Scientist: The target is the CCA tRNA nucleotidyltransferase from Acidimicrobiales, possibly a single domain of it: MWRIGELAEEARRAAERPGMDGAEVMAHLGIGPGRHVGEALAHLLVLKRDEGDLERSELEARLDAWWAARS

The starting antibody Fv, numbered sequentially along each chain, is: VH: EVQLLESGGGLVQPGGSLRLSCAASGFTGSSYFLSWVRQAPGKGLEWVSAISSKRNLIYYADSVKGRFTISRDNSKNTLYLQMNSLRAEDTAVYYCAKNESSILYWGQGTLVTVSS VL: DIQMTQSPSSLSASVGDRVTITCRASQSILNYLNWYQQKPGKAPKLLIYAASTLESGVPSRFSGSGSGTDFTLTISSLQPEDFATYYCQQTYDGIPITFGQGTKVEIK

Modelled complex:
């Protein structure tokens, strides 16, 4: 038995799922486990704090830009 | 939603072979790993192998390296595990698993029994 | 590889008890930790992700806390349907996927 406010809260909670995990970062960048995976995850957490939940395609684009800028 | 369905388990003698399949669907992204995770009777969960969505990264647990081969077909809808030189300690329920937005999704599992 | 050490390996408790299960990672995994419930003959079911966020449909008696290396799953008032084995799992890296060894919760 759902009220409109409860449905909206449930939708917000579902939208709070983490965007990418270490395996997804590895698969996306084509890299193995290591220090760079942790650094990418830390960067993604900063993005979430600063800009909120981004769509997956935008997260991937931001991750690509971050990766390219590192060296 | 992510959906995973394993098949191909059965009874096999030591030294034998089996091929497991996993029908996978419901993905929202293009970059992920598909994995096999097993659980021996009464025991915990043990990762076995993983393959990336682009098939350029493939990993095995030491306990299965050289005996098991993970693969996908070109459609990306089916994951396989070719198990050769099977041993009694390979007896387990084998789960197909996939990461989706930091959550690991599981199939129902398929039982492999290696016994004389 | 990231090692996940879970304790206790088993416990017995009465309906209504508060139950606490702990998980320690061998290195910081930030908040990249999930908790699963597994009943006999079933695949693991997600309870908590990102260390503290309840999955949809999970009763509010379940809660998670911690970050870095030390994590806790709490059941505030144990119910008969909570008889199960509980696993923690890190999502910080994916290779290998690593789980705690499990905690079997038995209802008296």
């Amino acid at each position: 038995m759902w009220r409109i406010g409860e449905l909206a809260e449930e939708a917000r909670r579902a939208a709070e799922r983490p965007g990418m995990d270490g395996a997804e970062v590895m698969a996306h960048l084509g890299i193995g486990p290591g220090r760079h995976v942790g650094e990418a995850l830390a960067h993604l957490l900063v993005l979430k704090r600063d800009e909120g939940d981004l769509e997956r395609s935008e997260l991937e684009a931001r991750l690509d830009a971050w990766w390219a800028a590192r060296s | 939603e992510v959906q995973l369905l394993e098949s191909g388990g059965g009874l096999v003698q030591p030294g034998g072979s089996l091929r497991l399949s996993c029908a996978a669907s419901g993905f929202t992204g293009s970059s992920y790993f598909l994995s096999w995770v097993r659980q021996a009777p009464g025991k915990g969960l043990e990762w076995v192998s993983a393959i990336s969505s682009k098939r350029n990264l493939i990993y095995y647990a030491d306990s299965v390296k050289g005996r098991f081969t993970i693969s996908r077909d070109n459609s990306k809808n089916t994951l396989y595990l070719q198990m050769n030189s099977l041993r009694a300690e390979d007896t387990a329920v084998y789960y197909c698993a996939k990461n989706e937005s930091s959550i690991l999704y599981w199939g129902q599992g398929t039982l492999v029994t290696v016994s004389s | 590889d990231i090692q996940m050490t879970q304790s206790p390996s088993s416990l017995s408790a009465s309906v209504g008890d508060r139950v606490t299960i702990t998980c320690r990672a061998s290195q910081s995994i930030l908040n990249y930790l999930n908790w699963y419930q597994q009943k006999p003959g079933k695949a693991p079911k997600l309870l908590i992700y990102a260390a503290s966020t309840l999955e949809s449909g999970v009763p509010s008696r379940f809660s998670g806390s911690g970050s870095g290396t030390d994590f806790t799953l709490t059941i505030s008032s144990l119910q008969p349907e909570d008889f199960a084995t509980y696993y923690c799992q890190q999502t910080y890296d994916g290779i290998p996927i690593t789980f705690g060894q499990g905690t079997k919760v038995e209802i008296k």

All structures and outcomes here come from a prediction model, and real binding may differ.

What happens with heavy Y59K and S101Y plus light L30I and Y32L?

Colleague: That mutant ranks far worse. In the parent, light Y32 rests against target L41 and L45, and heavy S101 makes a backbone hydrogen bond to target E24. Heavy Y59 and light L30 only graze the target. The mutant has no reliable pose, so no single mutation can be blamed.

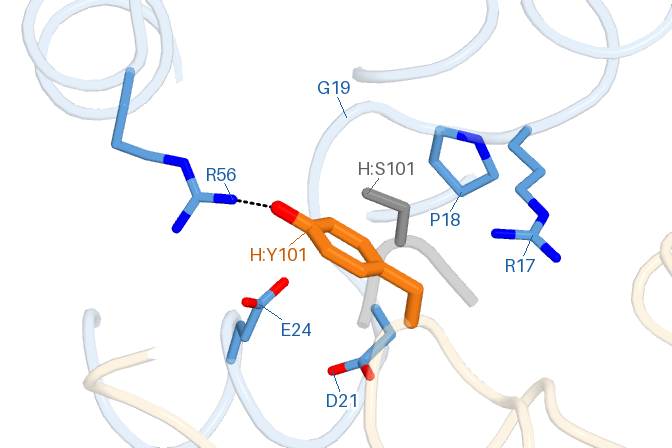
Heavy S101Y near target R17, D21, E24 and R56, with the old side chain gray, the new one orange and target residues blue. Throughout, dashed lines are the polar contacts of just the one model drawn; the text follows the consensus of the predictions, so the two can differ.

Scientist: What about heavy Y105D in CDR-H3 with light T91H in CDR-L3?

Colleague: It is predicted to bind more weakly. Heavy Y105 has no lasting target contact in the parent, while light T91 hydrogen-bonds to target G22, backbone to backbone. A bulkier histidine might disturb that close approach, but the mutant's placement is too uncertain to tell.

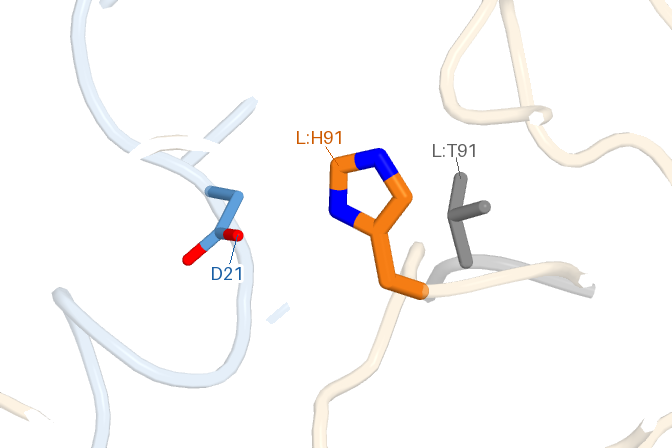
Light T91H beside target D21.

Scientist: And heavy Y32Q and S101Y with light N31I and T91V?

Colleague: The calculation disfavors them. Heavy Y101 keeps the backbone bond to target E24 and reaches target R56. Light V91 keeps the bond to target G22, and light I31 settles against target L45. Heavy Q32, like the tyrosine, makes only glancing contact. Heavy S31 loses its hydrogen bond to target H28, which may contribute, but the contacts don't clearly explain the loss.

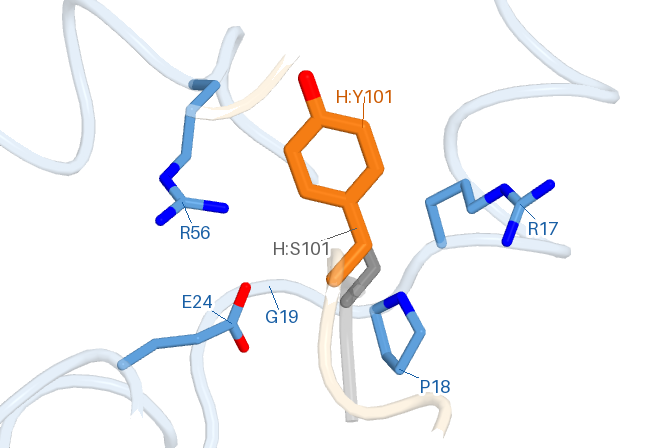
Heavy S101Y with target R17, P18, G19, E24 and R56.

Scientist: Suppose we combine heavy I103R with light Y32G, D93S and I95F.

Colleague: That gives a predicted loss. Glycine at light 32 removes the ring that covers target L41 and L45, and heavy R103 gives up the isoleucine's packing against target R17. Light F95 trades target P33 for A23, and light S93 only skims target P33. Uncovering the leucines and putting an arginine near another are plausible costs, though neither is isolated.

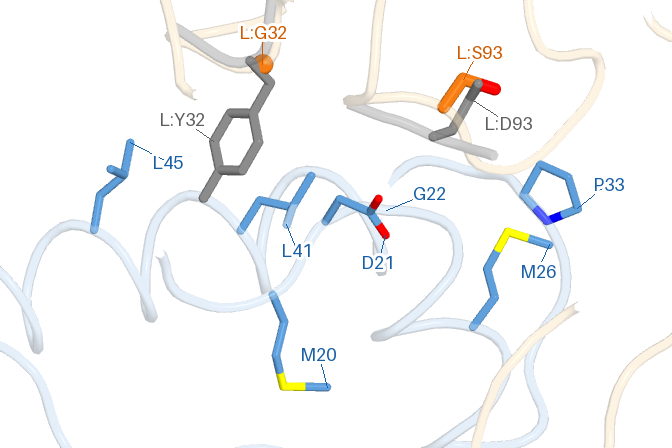
Light Y32G and D93S with target M20, D21, G22, M26, P33, L41 and L45.

Scientist: How does light L30F, in CDR-L1, do alone?

Colleague: It ranks about level, so the parent stays. The leucine brushes target A42 and L45, while phenylalanine makes fuller contact with L45. That nonpolar patch seems to accept a larger side chain without rewarding it.

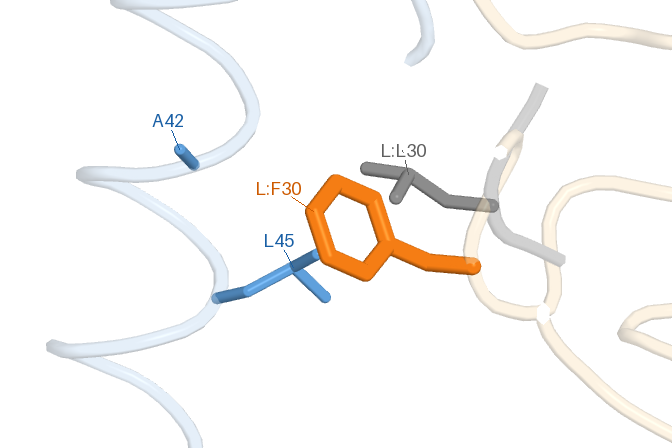
Light L30F beside target A42 and L45.

Scientist: And heavy F33H, in CDR-H1?

Colleague: It is predicted to destabilize the complex greatly. The phenylalanine lies across target A23, M26 and A27, a nonpolar helix face. With histidine, the model finds no dependable arrangement. A smaller, more polar ring probably suits that surface poorly.

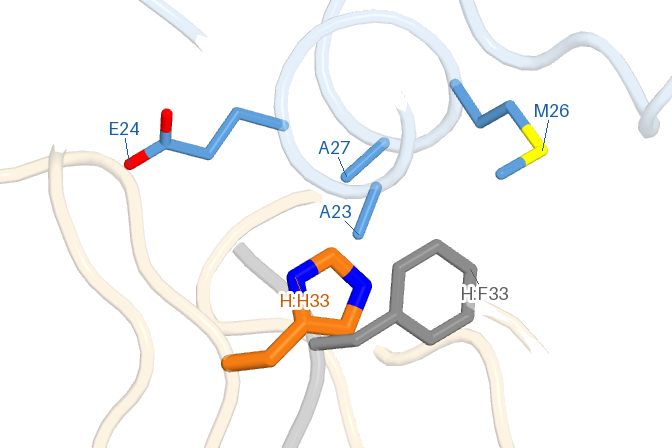
Heavy F33H with target A23, E24, M26 and A27.

Scientist: What does light D93Q do in CDR-L3?

Colleague: This mutant is predicted to bind more tightly and becomes the parent. The aspartate only skirts target G22, A23, M26 and P33. Glutamine lies against target P33 and G34 and hydrogen-bonds to the G34 backbone. A longer, neutral side chain likely fits this uncharged loop better, since glycine leaves its backbone accessible.

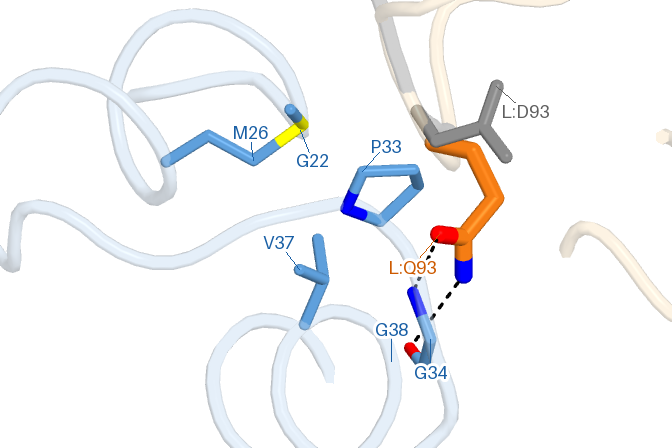
Light D93Q with target G22, M26, P33, G34, V37 and G38.

Scientist: On that parent, what about heavy N99H and I103V with light T53S and Y92F?

Colleague: The calculation favors the set, and all of it carries forward. Heavy H99 keeps the asparagine's hydrogen bond to target D21 and extends its packing to target E24. Light S53, in CDR-L2, gains a hydrogen bond to target E16. Heavy V103 still meets target R17, and light F92 still covers target G38 and L41.

Heavy S102 and light Y32 also gain hydrogen bonds to the target backbone, while heavy S31 loses its bonds to target H28 and R56. The new polar contacts may outweigh those losses, but the credit belongs to the group.

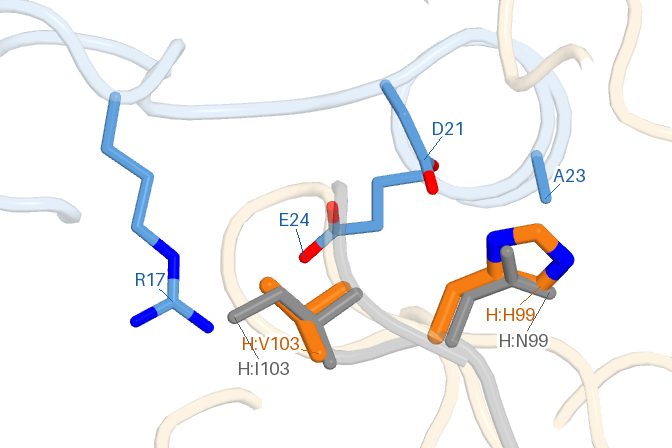
Heavy N99H and I103V with target R17, D21, A23 and E24.

Scientist: How about heavy L57Q, in CDR-H2?

Colleague: The ranking is essentially unchanged, and the parent stays. Glutamine keeps the leucine's contact with target G30 and adds a hydrogen bond to the backbone of target I31. That bond may only repay the cost of taking the amide out of water.

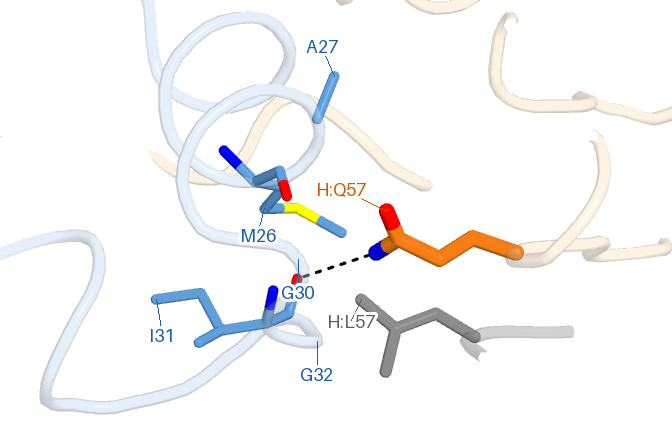
Heavy L57Q with target M26, A27, G30, I31 and G32.

Scientist: And heavy G29I, in CDR-H1?

Colleague: It ranks far worse. The glycine has no persistent target contact, and the mutant cannot be placed with confidence. Isoleucine restricts the backbone and might reshape the loop, but the contacts offer no explanation.

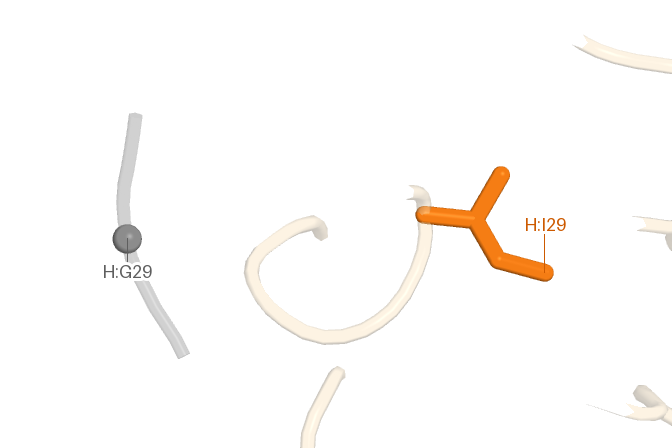
Heavy G29I laid onto the parent's pose, with no target residue near enough to draw.

Scientist: What if heavy G29I and L57Q go in together?

Colleague: Together they are predicted to stabilize the complex, and this mutant becomes the parent. Heavy I29 stays clear of the target. Heavy Q57 bonds to the backbone of target I31, giving up the leucine's packing against target G30. Heavy Y32 gains a hydrogen bond to target E16, while heavy S31 leaves target A27. Heavy K98 and E100 come near like charges, target R12 and E16 respectively.

The pose seems to shift. Neither mutation helps alone, so the gain appears to depend on the pair, and isoleucine at heavy 29 cannot be inherently incompatible.

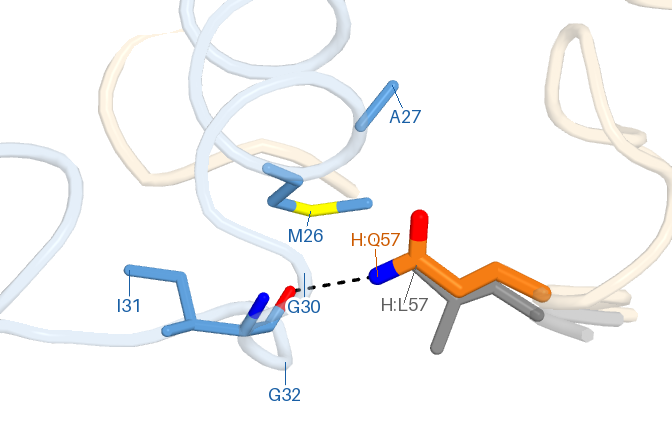
Heavy L57Q, with the old binder laid onto the new pose, near target M26, A27, G30, I31 and G32.

Scientist: What comes of heavy Q57P with light G94S?

Colleague: A large predicted loss, with no trustworthy pose. Proline lacks the amide side chain that can bond to target I31, and it constrains CDR-H2. Light G94 sits close to target G22, A23, M26 and V37, where even serine might be crowded. Either mutation could be responsible.

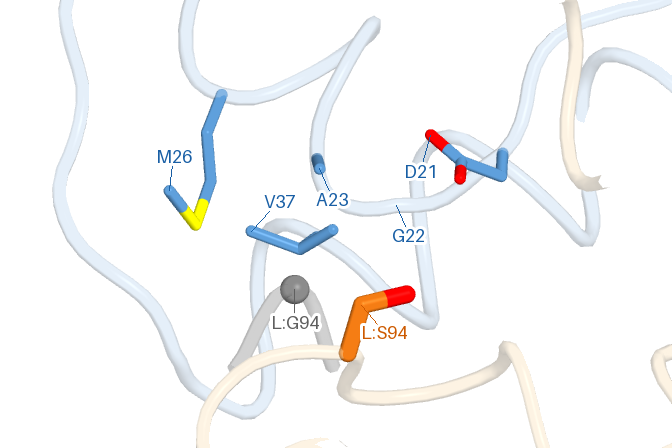
Light G94S laid onto the parent's pose, near target D21, G22, A23, M26 and V37.

Scientist: And heavy S52I with heavy E100H?

Colleague: The calculation is roughly indifferent, so the parent stays. In CDR-H2, heavy I52 lies against target M26 and A27, where serine only brushes A27. Heavy H100 removes the like-charge pairing with target E16, but also the packing there. Heavy Y32 loses its bond to target E16, and light I95 leaves target M26. Gains and losses may cancel.

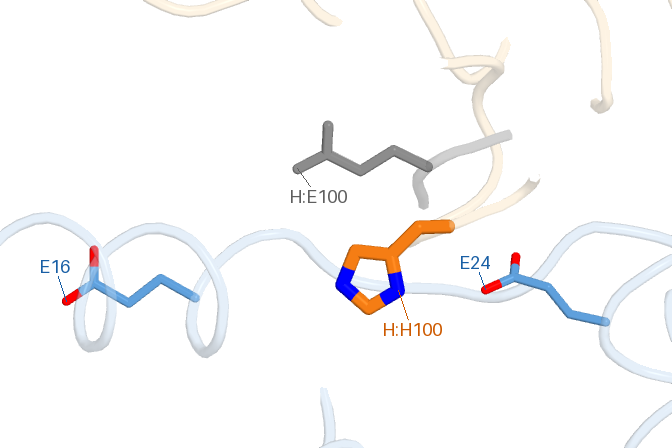
Heavy E100H with target E16 and E24.

Scientist: What about heavy F33L?

Colleague: It is predicted to bind far more weakly. Phenylalanine contacts target A23 and M26 in this parent, whereas leucine meets A23, E24 and A27 and misses M26. Heavy Y32 and Q57 lose hydrogen bonds, and heavy Y59 leaves target P33. Taken with the histidine result, this suggests the site needs a large nonpolar ring, and that hydrophobicity alone is insufficient.

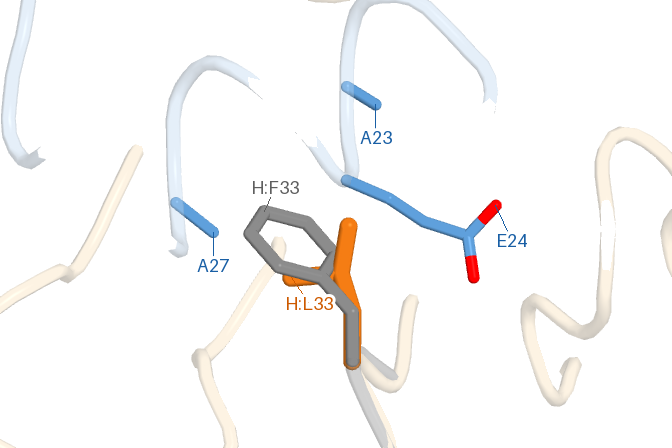
Heavy F33L, with the old binder laid onto the new pose, near target A23, E24 and A27.

Scientist: How do heavy G26F and Y32F fare in CDR-H1?

Colleague: They rank about the same as the parent, which stays. Heavy Y32 hydrogen-bonds to target E9 and E16 and leans on R13. Phenylalanine, lacking the hydroxyl, holds none of these contacts. Heavy F26 also stays off the target, where glycine grazes R12. Light T91 gains a hydrogen bond to target D21, which may compensate, or the tyrosine's exposed bonds may be worth little.

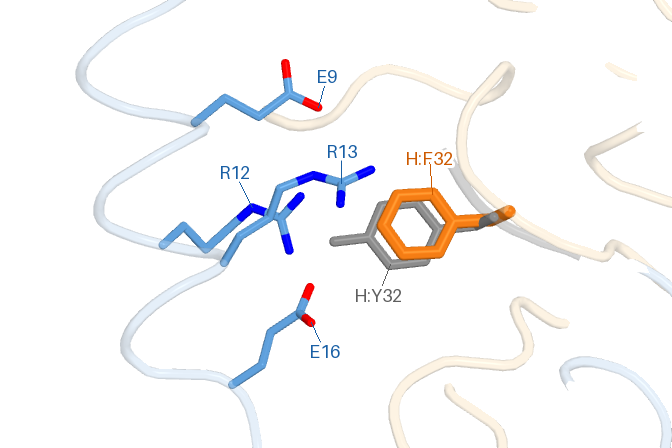
Heavy Y32F with target E9, R12, R13 and E16.

Scientist: And heavy Y59I, in CDR-H2?

Colleague: The calculation strongly disfavors it. In this parent, the tyrosine lies against target M26 and P33, and with isoleucine no convincing pose emerges. A short, branched side chain probably cannot replace a flat ring against methionine and proline. The earlier lysine mutant is consistent with that, though it carries other mutations.

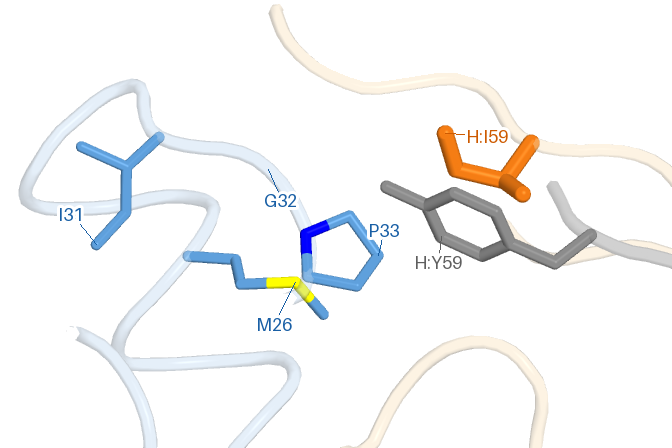
Heavy Y59I with target M26, I31, G32 and P33.

Scientist: Which design comes out best overall?

Colleague: The one with heavy G29I, L57Q, N99H and I103V plus light T53S, Y92F and D93Q. It ranks far better than the start, and its predicted interface is confident: VH: EVQLLESGGGLVQPGGSLRLSCAASGFTISSYFLSWVRQAPGKGLEWVSAISSKRNQIYYADSVKGRFTISRDNSKNTLYLQMNSLRAEDTAVYYCAKHESSVLYWGQGTLVTVSS VL: DIQMTQSPSSLSASVGDRVTITCRASQSILNYLNWYQQKPGKAPKLLIYAASSLESGVPSRFSGSGSGTDFTLTISSLQPEDFATYYCQQTFQGIPITFGQGTKVEIK

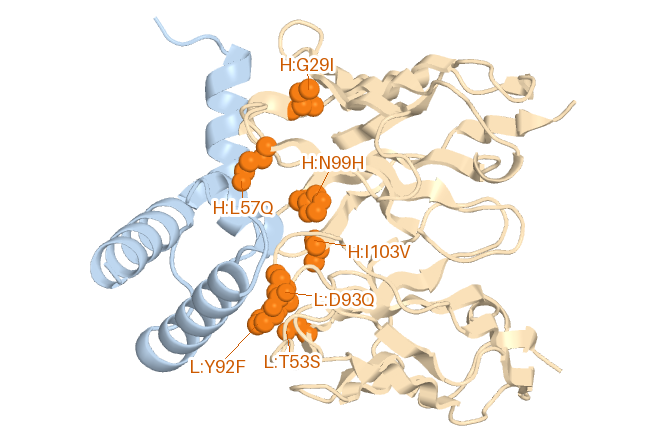
The final complex, with the target pale blue, the binder pale orange and side chains that differ from the start as orange spheres.

Scientist: So what does this target want from a binder?

Colleague: The predictions favor aromatic rings around target A23, M26 and P33, with phenylalanine at heavy 33 and tyrosine at heavy 59. These have the clearest support from single mutations. Light Y32, F92 and L30 cover the nonpolar patch around target L41 and L45, though the evidence there is less direct.

They also favor neutral polar residues against the target's exposed loop backbone: glutamine at light 93 for G34, and at heavy 57 for I31 when paired with heavy I29. The best design keeps light T91's backbone bond to target G22. On the charged side, heavy H99 bonds to target D21, heavy S101 and S102 use their backbones to hold target E24, and light E55 forms a salt bridge with target R17.

The predictions argue against replacing those heavy-chain rings with smaller side chains and, more tentatively, against stripping light 32 or putting proline at heavy 57 and serine at light 94. An added contact need not bring a predicted gain, and a mutation disfavored alone can be favored with a partner.